The target is the cell division protein FtsN from Enterobacterales, represented by this sequence: MQPKPQETAKAKPAEKASSQRWMVQCGSFKGTDQAESVRAGLAFEGFESRITTGGGWNRVVIGPYKDRASADSTLKRLRSSGHSSCIPLSVGG

The starting design is a 94-residue minibinder: SAKFFKILLKAFKKQAKKYDSPEVVAIVEALLDMSDEEIEAIIEAEGKGNIEAAVDKLFDKAAKKAPKNPPGKDAKEEAKKAFLKPLRVFEKSN

Backbone model:
């Protein structure tokens, strides 16, 4: 007796392209002081983050990560540290 | 700059409260009570590339300004070490 899990295509392409990256965004603020306060808090938890600006917003981001699993692991650590508003972002070219 | 320094100090105070470190909170509060001009003067006097020396002087001054229950020397040195590590992360992330 053989359970027959339906194999879909045998390959999922292994992606090693450095242009396929994940980031974690921990807020978007009109004020630079609010964004810097979040960045300072992240530094005390051991997270290196940076602020990107665009469209009048200051975004606090962590990364890059090579895959979604690494970003998700970071998200779990962030939530345990009290940073529950962070979201994963896919960035790529 | 004194603005970034105080932003980082506020984050440090929050962490010190979270981990029940009242001696560290007292030192950080004394630092936050210093004027921006006083902080900037110490940073500039110690040299722009020598932030560790500036931090050392600032924490020493804050410990001397403490009220009737000044923090112990060990608490001051622990607070200094705990602040320098994320300060370097904060500067490099820019």
């Amino acid at each position: 007796m053989q359970p027959k899990p339906q194999e879909t295509a045998k390959a999922k392409p292994a992606e090693k392209a450095s242009s396929q990256r994940w980031m974690v965004q921990c807020g978007s603020f009109k004020g630079t002081d609010q964004a810097e306060s979040v960045r300072a808090g992240l530094a005390f938890e051991g997270f290196e983050s940076r602020i990107t600006t665009g469209g009048g917003w200051n975004r606090v981001v962590i990364g890059p990560y090579k895959d979604r699993a690494s970003a998700d692991s970071t998200l779990k650590r962030l939530r345990s540290s009290g940073h529950s508003s962070c979201i994963p972002l896919s960035v790529g070219g | 700059s004194a603005k970034f320094f105080k932003i980082l100090l506020k984050a440090f105070k929050k962490q010190a409260k979270k981990y029940d470190s009242p001696e560290v909170v007292a030192i950080v509060e004394a630092l936050l009570d210093m004027s921006d001009e006083e902080i900037e003067a110490i940073i500039e006097a110690e040299g722009k590339g020598n932030i560790e020396a500036a931090v050392d002087k600032l924490f020493d001054k804050a410990a001397k300004k403490a009220p009737k229950n000044p923090p112990g020397k060990d608490a001051k040195e622990e607070a200094k070490k705990a602040f320098l590590k994320p300060l370097r992360v904060f500067e490099k992330s820019n």

The site centres on a target helix running from Asp33 to Glu45, together with the loop that follows it. Ala40, Ala43 and Phe44 form a nonpolar patch among charged residues, and the binder lays its first and fifth helices against this surface. All structures and binding outcomes here come from a model, and none is measured. Each variant mutates the parent sequence, meaning the best binder so far, and is compared with it.

## Variant 1: Ala11Leu

Here is what Ala11Leu does to this binder: it sharply lowers predicted affinity. Ala11, in the first helix, rests against target Ala40 and Phe44. With leucine, the model finds no reliable binding arrangement, suggesting that the branched side chain does not fit.

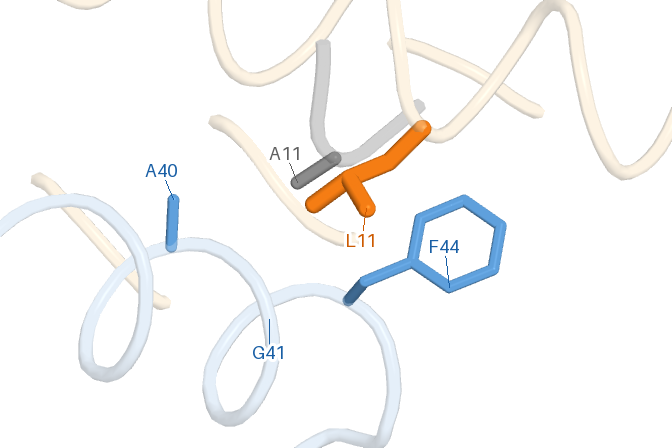
Ala11Leu is shown with the old side chain in gray, the new one in orange, and target Ala40, Gly41 and Phe44 in blue. In every panel, a dashed line is a polar contact in that particular model; the discussion ignores those that don't recur across predictions.

## Variant 2: Val89Ile

From what the model says, Val89Ile likely enhances binding. Val89, in the fifth helix, touches target Ala43 and Glu48. Isoleucine keeps these contacts and also reaches target Gly46, so its extra carbon probably fills a small gap. This variant becomes the parent sequence.

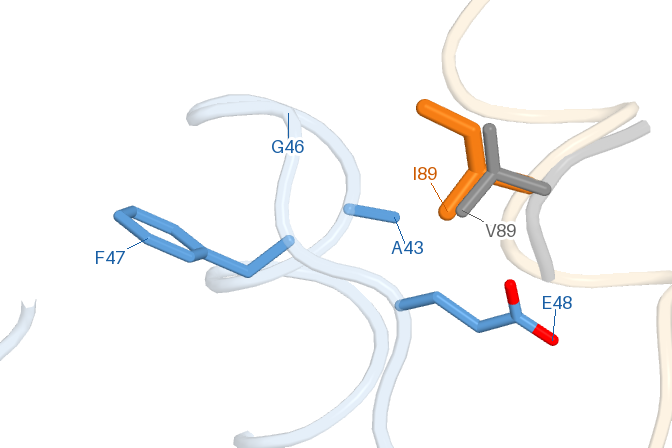
Val89Ile is shown beside target Ala43, Gly46, Phe47 and Glu48.

## Variant 3: Lys3Arg + Pro86Gly

For binding to the target, Lys3Arg + Pro86Gly is predicted to be favorable. Arginine preserves the first helix's salt bridge to target Asp33. In the fifth helix, glycine gives up most of proline's contact with target Ala43 and Phe44. The contacts do not explain the gain, though removing proline may relieve helix strain. Both mutations are carried forward.

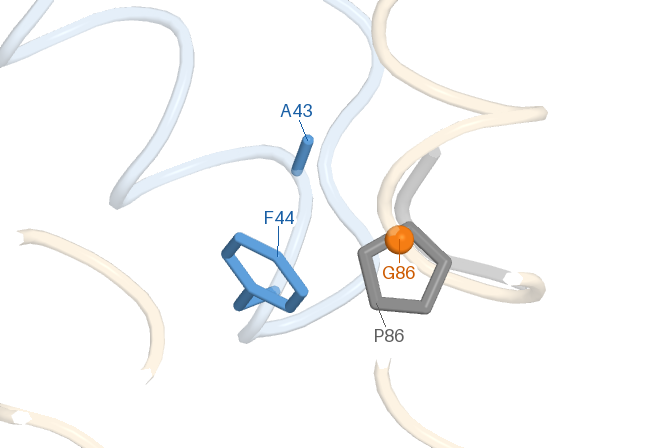
Pro86Gly is shown beside target Ala43 and Phe44.

## Variant 4: Ala11Met + Ile89Tyr

Predicted affinity for the Ala11Met + Ile89Tyr variant goes down steeply. Methionine adds target Ser37 and Gly41 to alanine's contacts, while tyrosine meets the same residues as isoleucine. Either larger side chain could crowd the interface, so touching more of the target need not help.

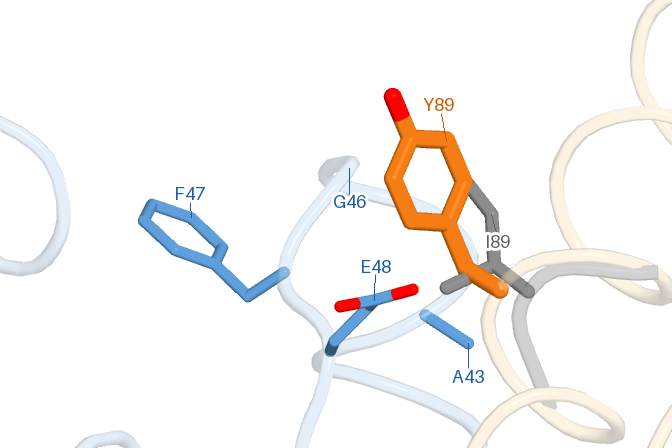
Ile89Tyr is shown beside target Ala43, Gly46, Phe47 and Glu48.

## Variant 5: Arg3Lys

The reversion Arg3Lys leaves this binder's predicted affinity about unchanged. Either positive side chain pairs with target Asp33, which points to Pro86Gly as the source of the gain in variant 3. The parent sequence keeps Arg3.

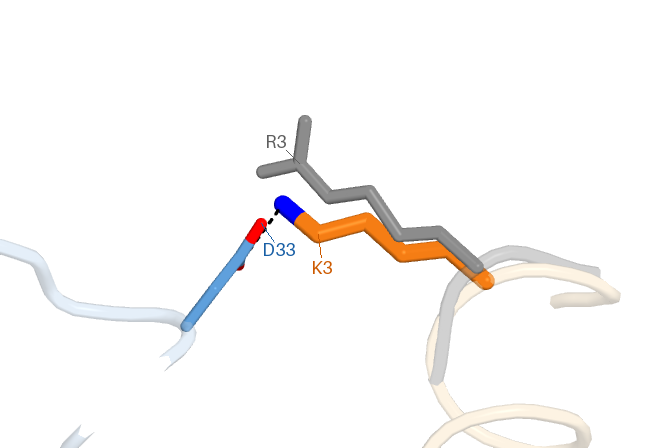
Arg3Lys is shown beside target Asp33.

## Variant 6: Ser93Ala

According to the model, Ser93Ala likely has little effect on binding. Ser93, at the end of the fifth helix, hydrogen bonds to target Arg39 and the Ser49 backbone and touches Arg50. Alanine makes no lasting contact. Such bonds may be worth little because water can replace them. Serine stays.

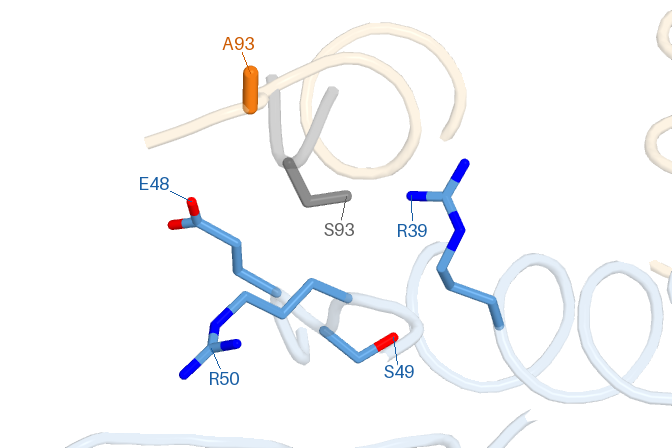
Ser93Ala is shown beside target Arg39, Glu48, Ser49 and Arg50.

## Variant 7: Phe83Asp

Against this target, Phe83Asp is computed to be strongly unfavorable. Phe83, in the fifth helix, lies against target Phe44, and with aspartate the binder cannot be placed with confidence. A charge that needs water is probably a poor substitute for an aromatic partner.

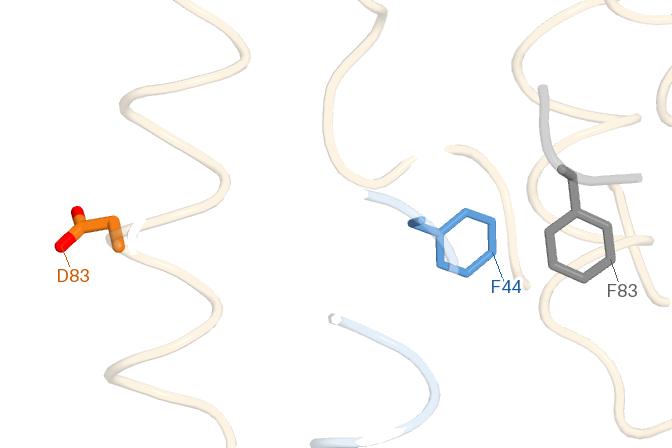
Phe83Asp is laid onto the parent's pose beside target Phe44.

## Variant 8: Arg3His + Phe83Val

Predicted affinity for the Arg3His + Phe83Val variant falls sharply. Histidine trades the salt bridge to target Asp33 for a hydrogen bond, and valine hardly reaches target Phe44. Either could be costly, but the result fits a need for size as well as nonpolar character at binder position 83.

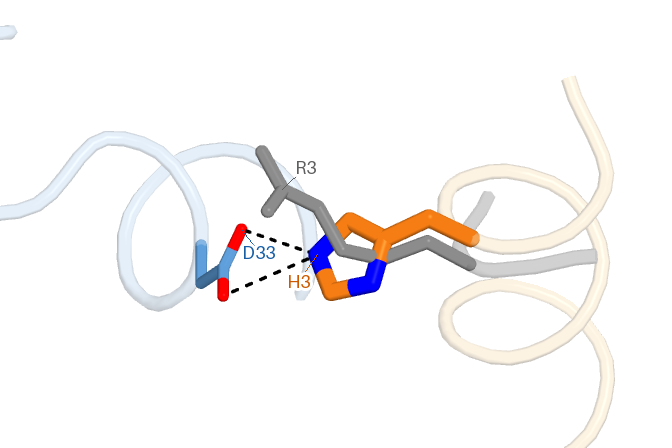
Arg3His is shown beside target Asp33.

## Variant 9: Ala82Gln + Ser93Asn

Here is what Ala82Gln + Ser93Asn does: it keeps predicted affinity about level. Position 82, in the fifth helix, only grazes target Phe44 with either side chain. Asn93 replaces serine's hydrogen bonds with one to target Glu48 and still touches Arg50, again suggesting a tolerant position. Neither mutation is kept.

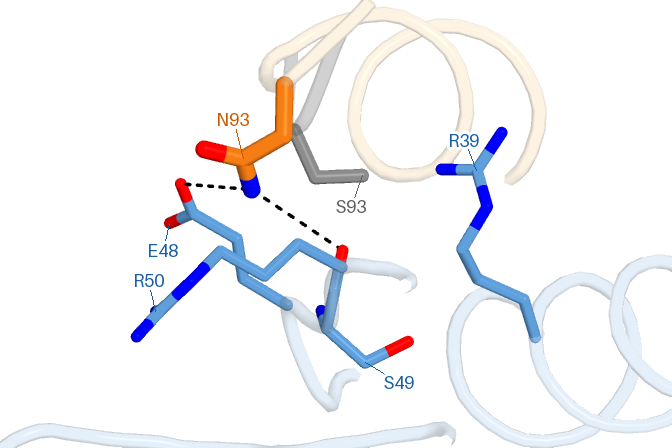
Ser93Asn is shown beside target Arg39, Glu48, Ser49 and Arg50.

## Variant 10: Ala11Leu + Lys18Tyr

The model indicates that Ala11Leu + Lys18Tyr likely diminishes binding greatly. In the parent sequence, Lys18 of the first helix forms a salt bridge with target Glu45 and a hydrogen bond to the Ser81 backbone. The variant yields no dependable complex. Ala11Leu alone has that effect too, so tyrosine's contribution is unknown.

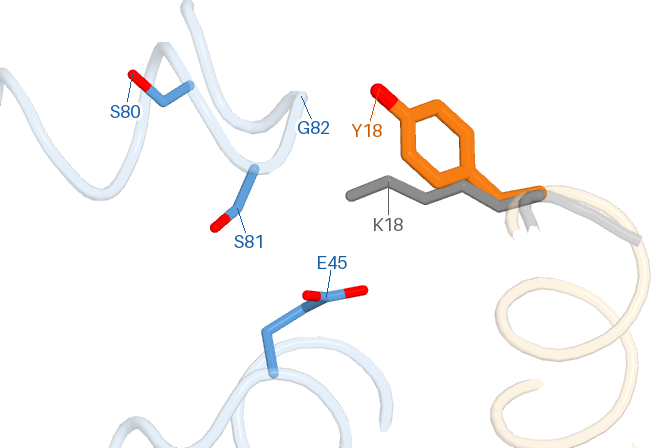
Lys18Tyr is laid onto the parent's pose beside target Glu45, Ser80, Ser81 and Gly82.

## Variant 11: Gly86Met + Ser93Gln

For this target, Gly86Met + Ser93Gln is predicted to be highly unfavorable. Methionine presses on target Ala43 and Phe44, which glycine only brushes, and glutamine loses serine's contacts. Binder Phe90 gains contact with target Ala43, but binder Leu8 and Ala11 come away from target Phe44, and binder Gln15 loses its bond to that residue's backbone. Since position 93 tolerates other changes, the likelier cause is methionine wedging the surfaces apart.

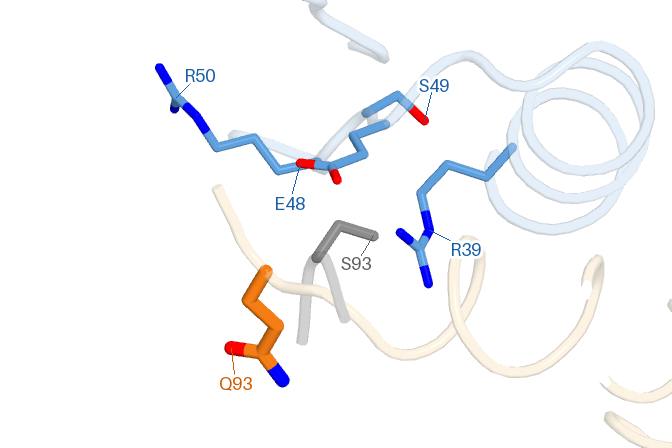
Ser93Gln is shown beside target Arg39, Glu48, Ser49 and Arg50.

## Variant 12: Ala11Arg

Predicted affinity for the Ala11Arg variant goes down. Arginine retains alanine's contacts, reaches target Gly41, and hydrogen bonds to the side chain and backbone of target Ser37. Its flexibility and these bonds may partly offset its bulk, giving a milder loss than leucine does.

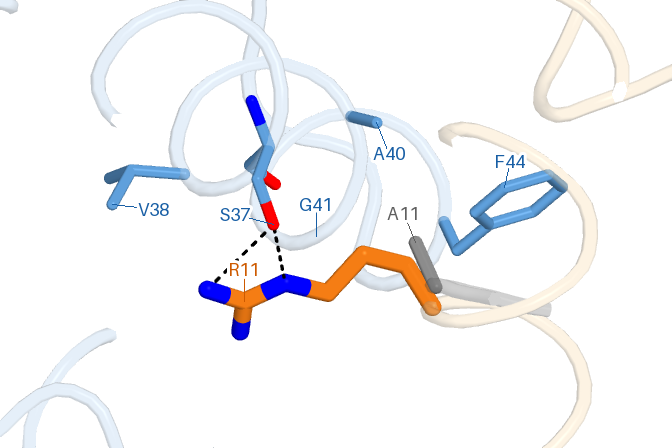
Ala11Arg is shown beside target Ser37, Val38, Ala40, Gly41 and Phe44.

## Variant 13: Gln15Trp + Ile89Trp

In this binder, Gln15Trp + Ile89Trp greatly lowers predicted affinity. Trp15, in the first helix, keeps glutamine's packing and backbone hydrogen bond with target Phe44, and Trp89 keeps isoleucine's partners. The contacts leave the loss unexplained, although the large rings may fit poorly.

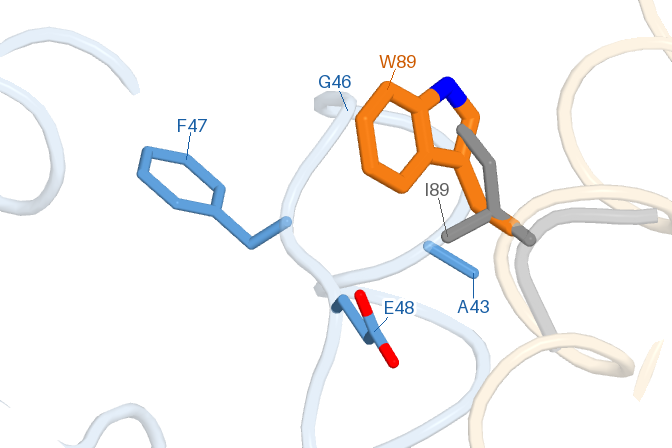
Ile89Trp is shown beside target Ala43, Gly46, Phe47 and Glu48.

## Variant 14: Gln15Arg + Phe83Lys

From what the model says, Gln15Arg + Phe83Lys likely weakens binding severely. Both original residues lie against target Phe44, and with positive charges in their place no credible pose emerges. Losing Phe83 is a plausible cause, given variant 7, but the mutations are not separated here.

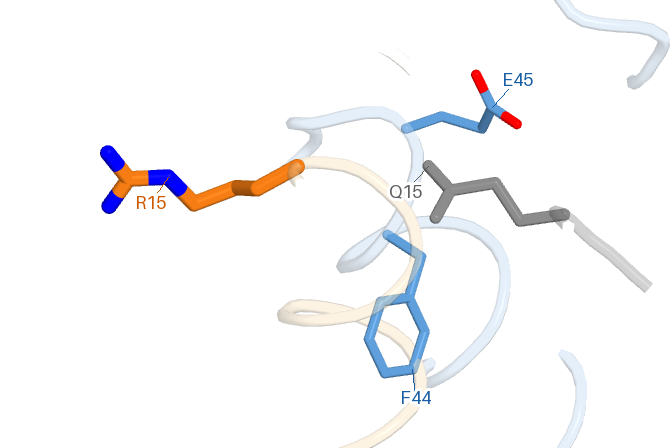
Gln15Arg is laid onto the parent's pose beside target Phe44 and Glu45.

## Variant 15: Ala82Leu + Phe90Asn

The modelled effect of Ala82Leu + Phe90Asn on target binding is unfavorable. Leucine, like alanine, scarcely meets target Phe44. In the fifth helix, Asn90 retains a backbone hydrogen bond with target Arg39 but loses the ring's packing against Arg39 and Ala40, which probably accounts for the decline.

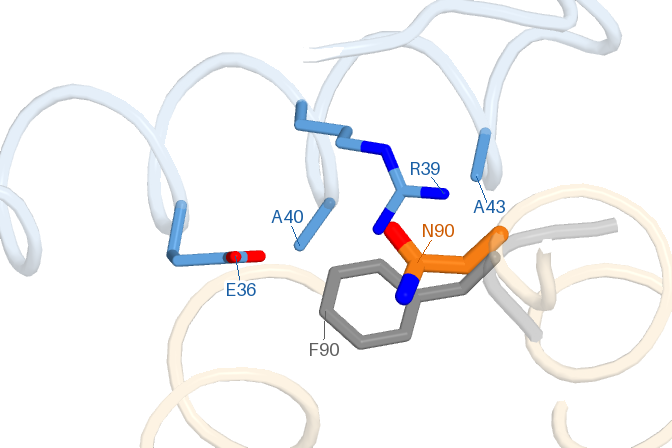
Phe90Asn is shown beside target Glu36, Arg39, Ala40 and Ala43.

## Variant 16: Lys18Arg + Lys92Arg

Predicted affinity for the Lys18Arg + Lys92Arg variant goes up. Arg18 gives up the salt bridge to target Glu45 but hydrogen bonds to the backbones of target Ser80 and Ser81, while binder Gln15 and Tyr19 gain contacts with Glu45. In the fifth helix, Arg92 turns simple packing against target Glu48 into a salt bridge. Arginine's broad, charged tip suits these oxygen-rich edges, though neither mutation can be credited alone. Both enter the parent sequence.

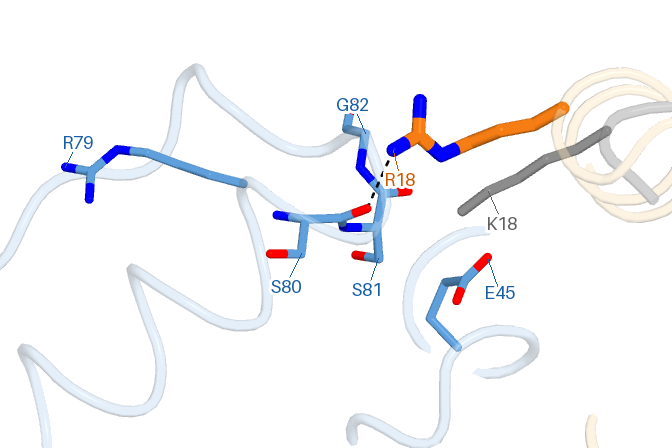
Lys18Arg is shown beside target Glu45, Arg79, Ser80, Ser81 and Gly82.

## Variant 17: Gln15Lys + Asn50Gly

Here is what Gln15Lys + Asn50Gly does: it leaves predicted affinity much the same. Lysine preserves glutamine's interactions with target Phe44. The contacts of binder position 15 with target Glu45 are lost, as is Tyr19's packing there, suggesting that they matter little. Binder position 50, in a loop, has no stable target contact in either form. The parent sequence is retained.

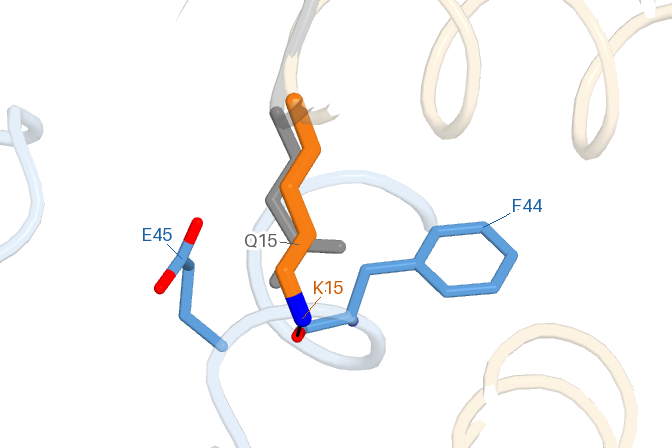
Gln15Lys is shown beside target Phe44 and Glu45.

## The resulting design

The best design is variant 16, which carries Lys3Arg + Lys18Arg + Pro86Gly + Val89Ile + Lys92Arg. It is predicted to bind far better than the starting design, and its interface is modelled with confidence.

Its sequence is: SARFFKILLKAFKKQAKRYDSPEVVAIVEALLDMSDEEIEAIIEAEGKGNIEAAVDKLFDKAAKKAPKNPPGKDAKEEAKKAFLKGLRIFERSN

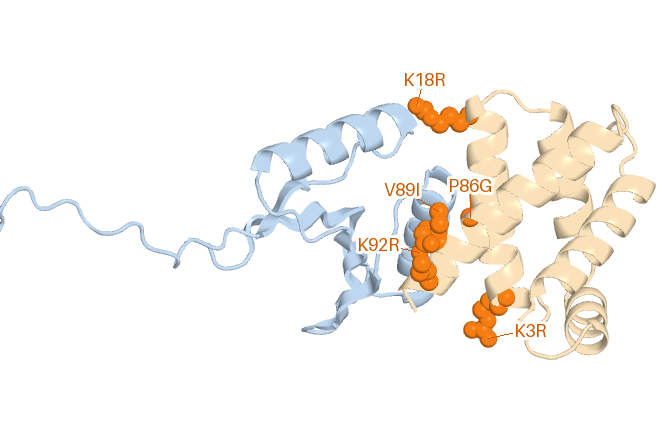
The final complex shows the target in pale blue and the binder in pale orange, with side chains that differ from the start as orange spheres.

The predictions favor a binder that closely covers target Ala40, Ala43 and Phe44. Binder Leu8, Ala11, Phe12, Gln15 and Phe83 surround Phe44, while Phe90 covers target Arg39 and Ala40. The preferred side chains appear to be aromatic at binder positions 83 and 90, very small at 11 and 86, and medium-sized and nonpolar, as in isoleucine, at 89.

At the edges, the predictions favor arginines at binder positions 18 and 92 together. They accept lysine or arginine at 3, glutamine or lysine at 15, and serine, alanine or asparagine at 93. They argue against enlarging Ala11 or placing a charge at 83. On the weaker evidence of combined mutations, they also discourage bulky residues at 15, 86 and 89, even when these keep or add contacts.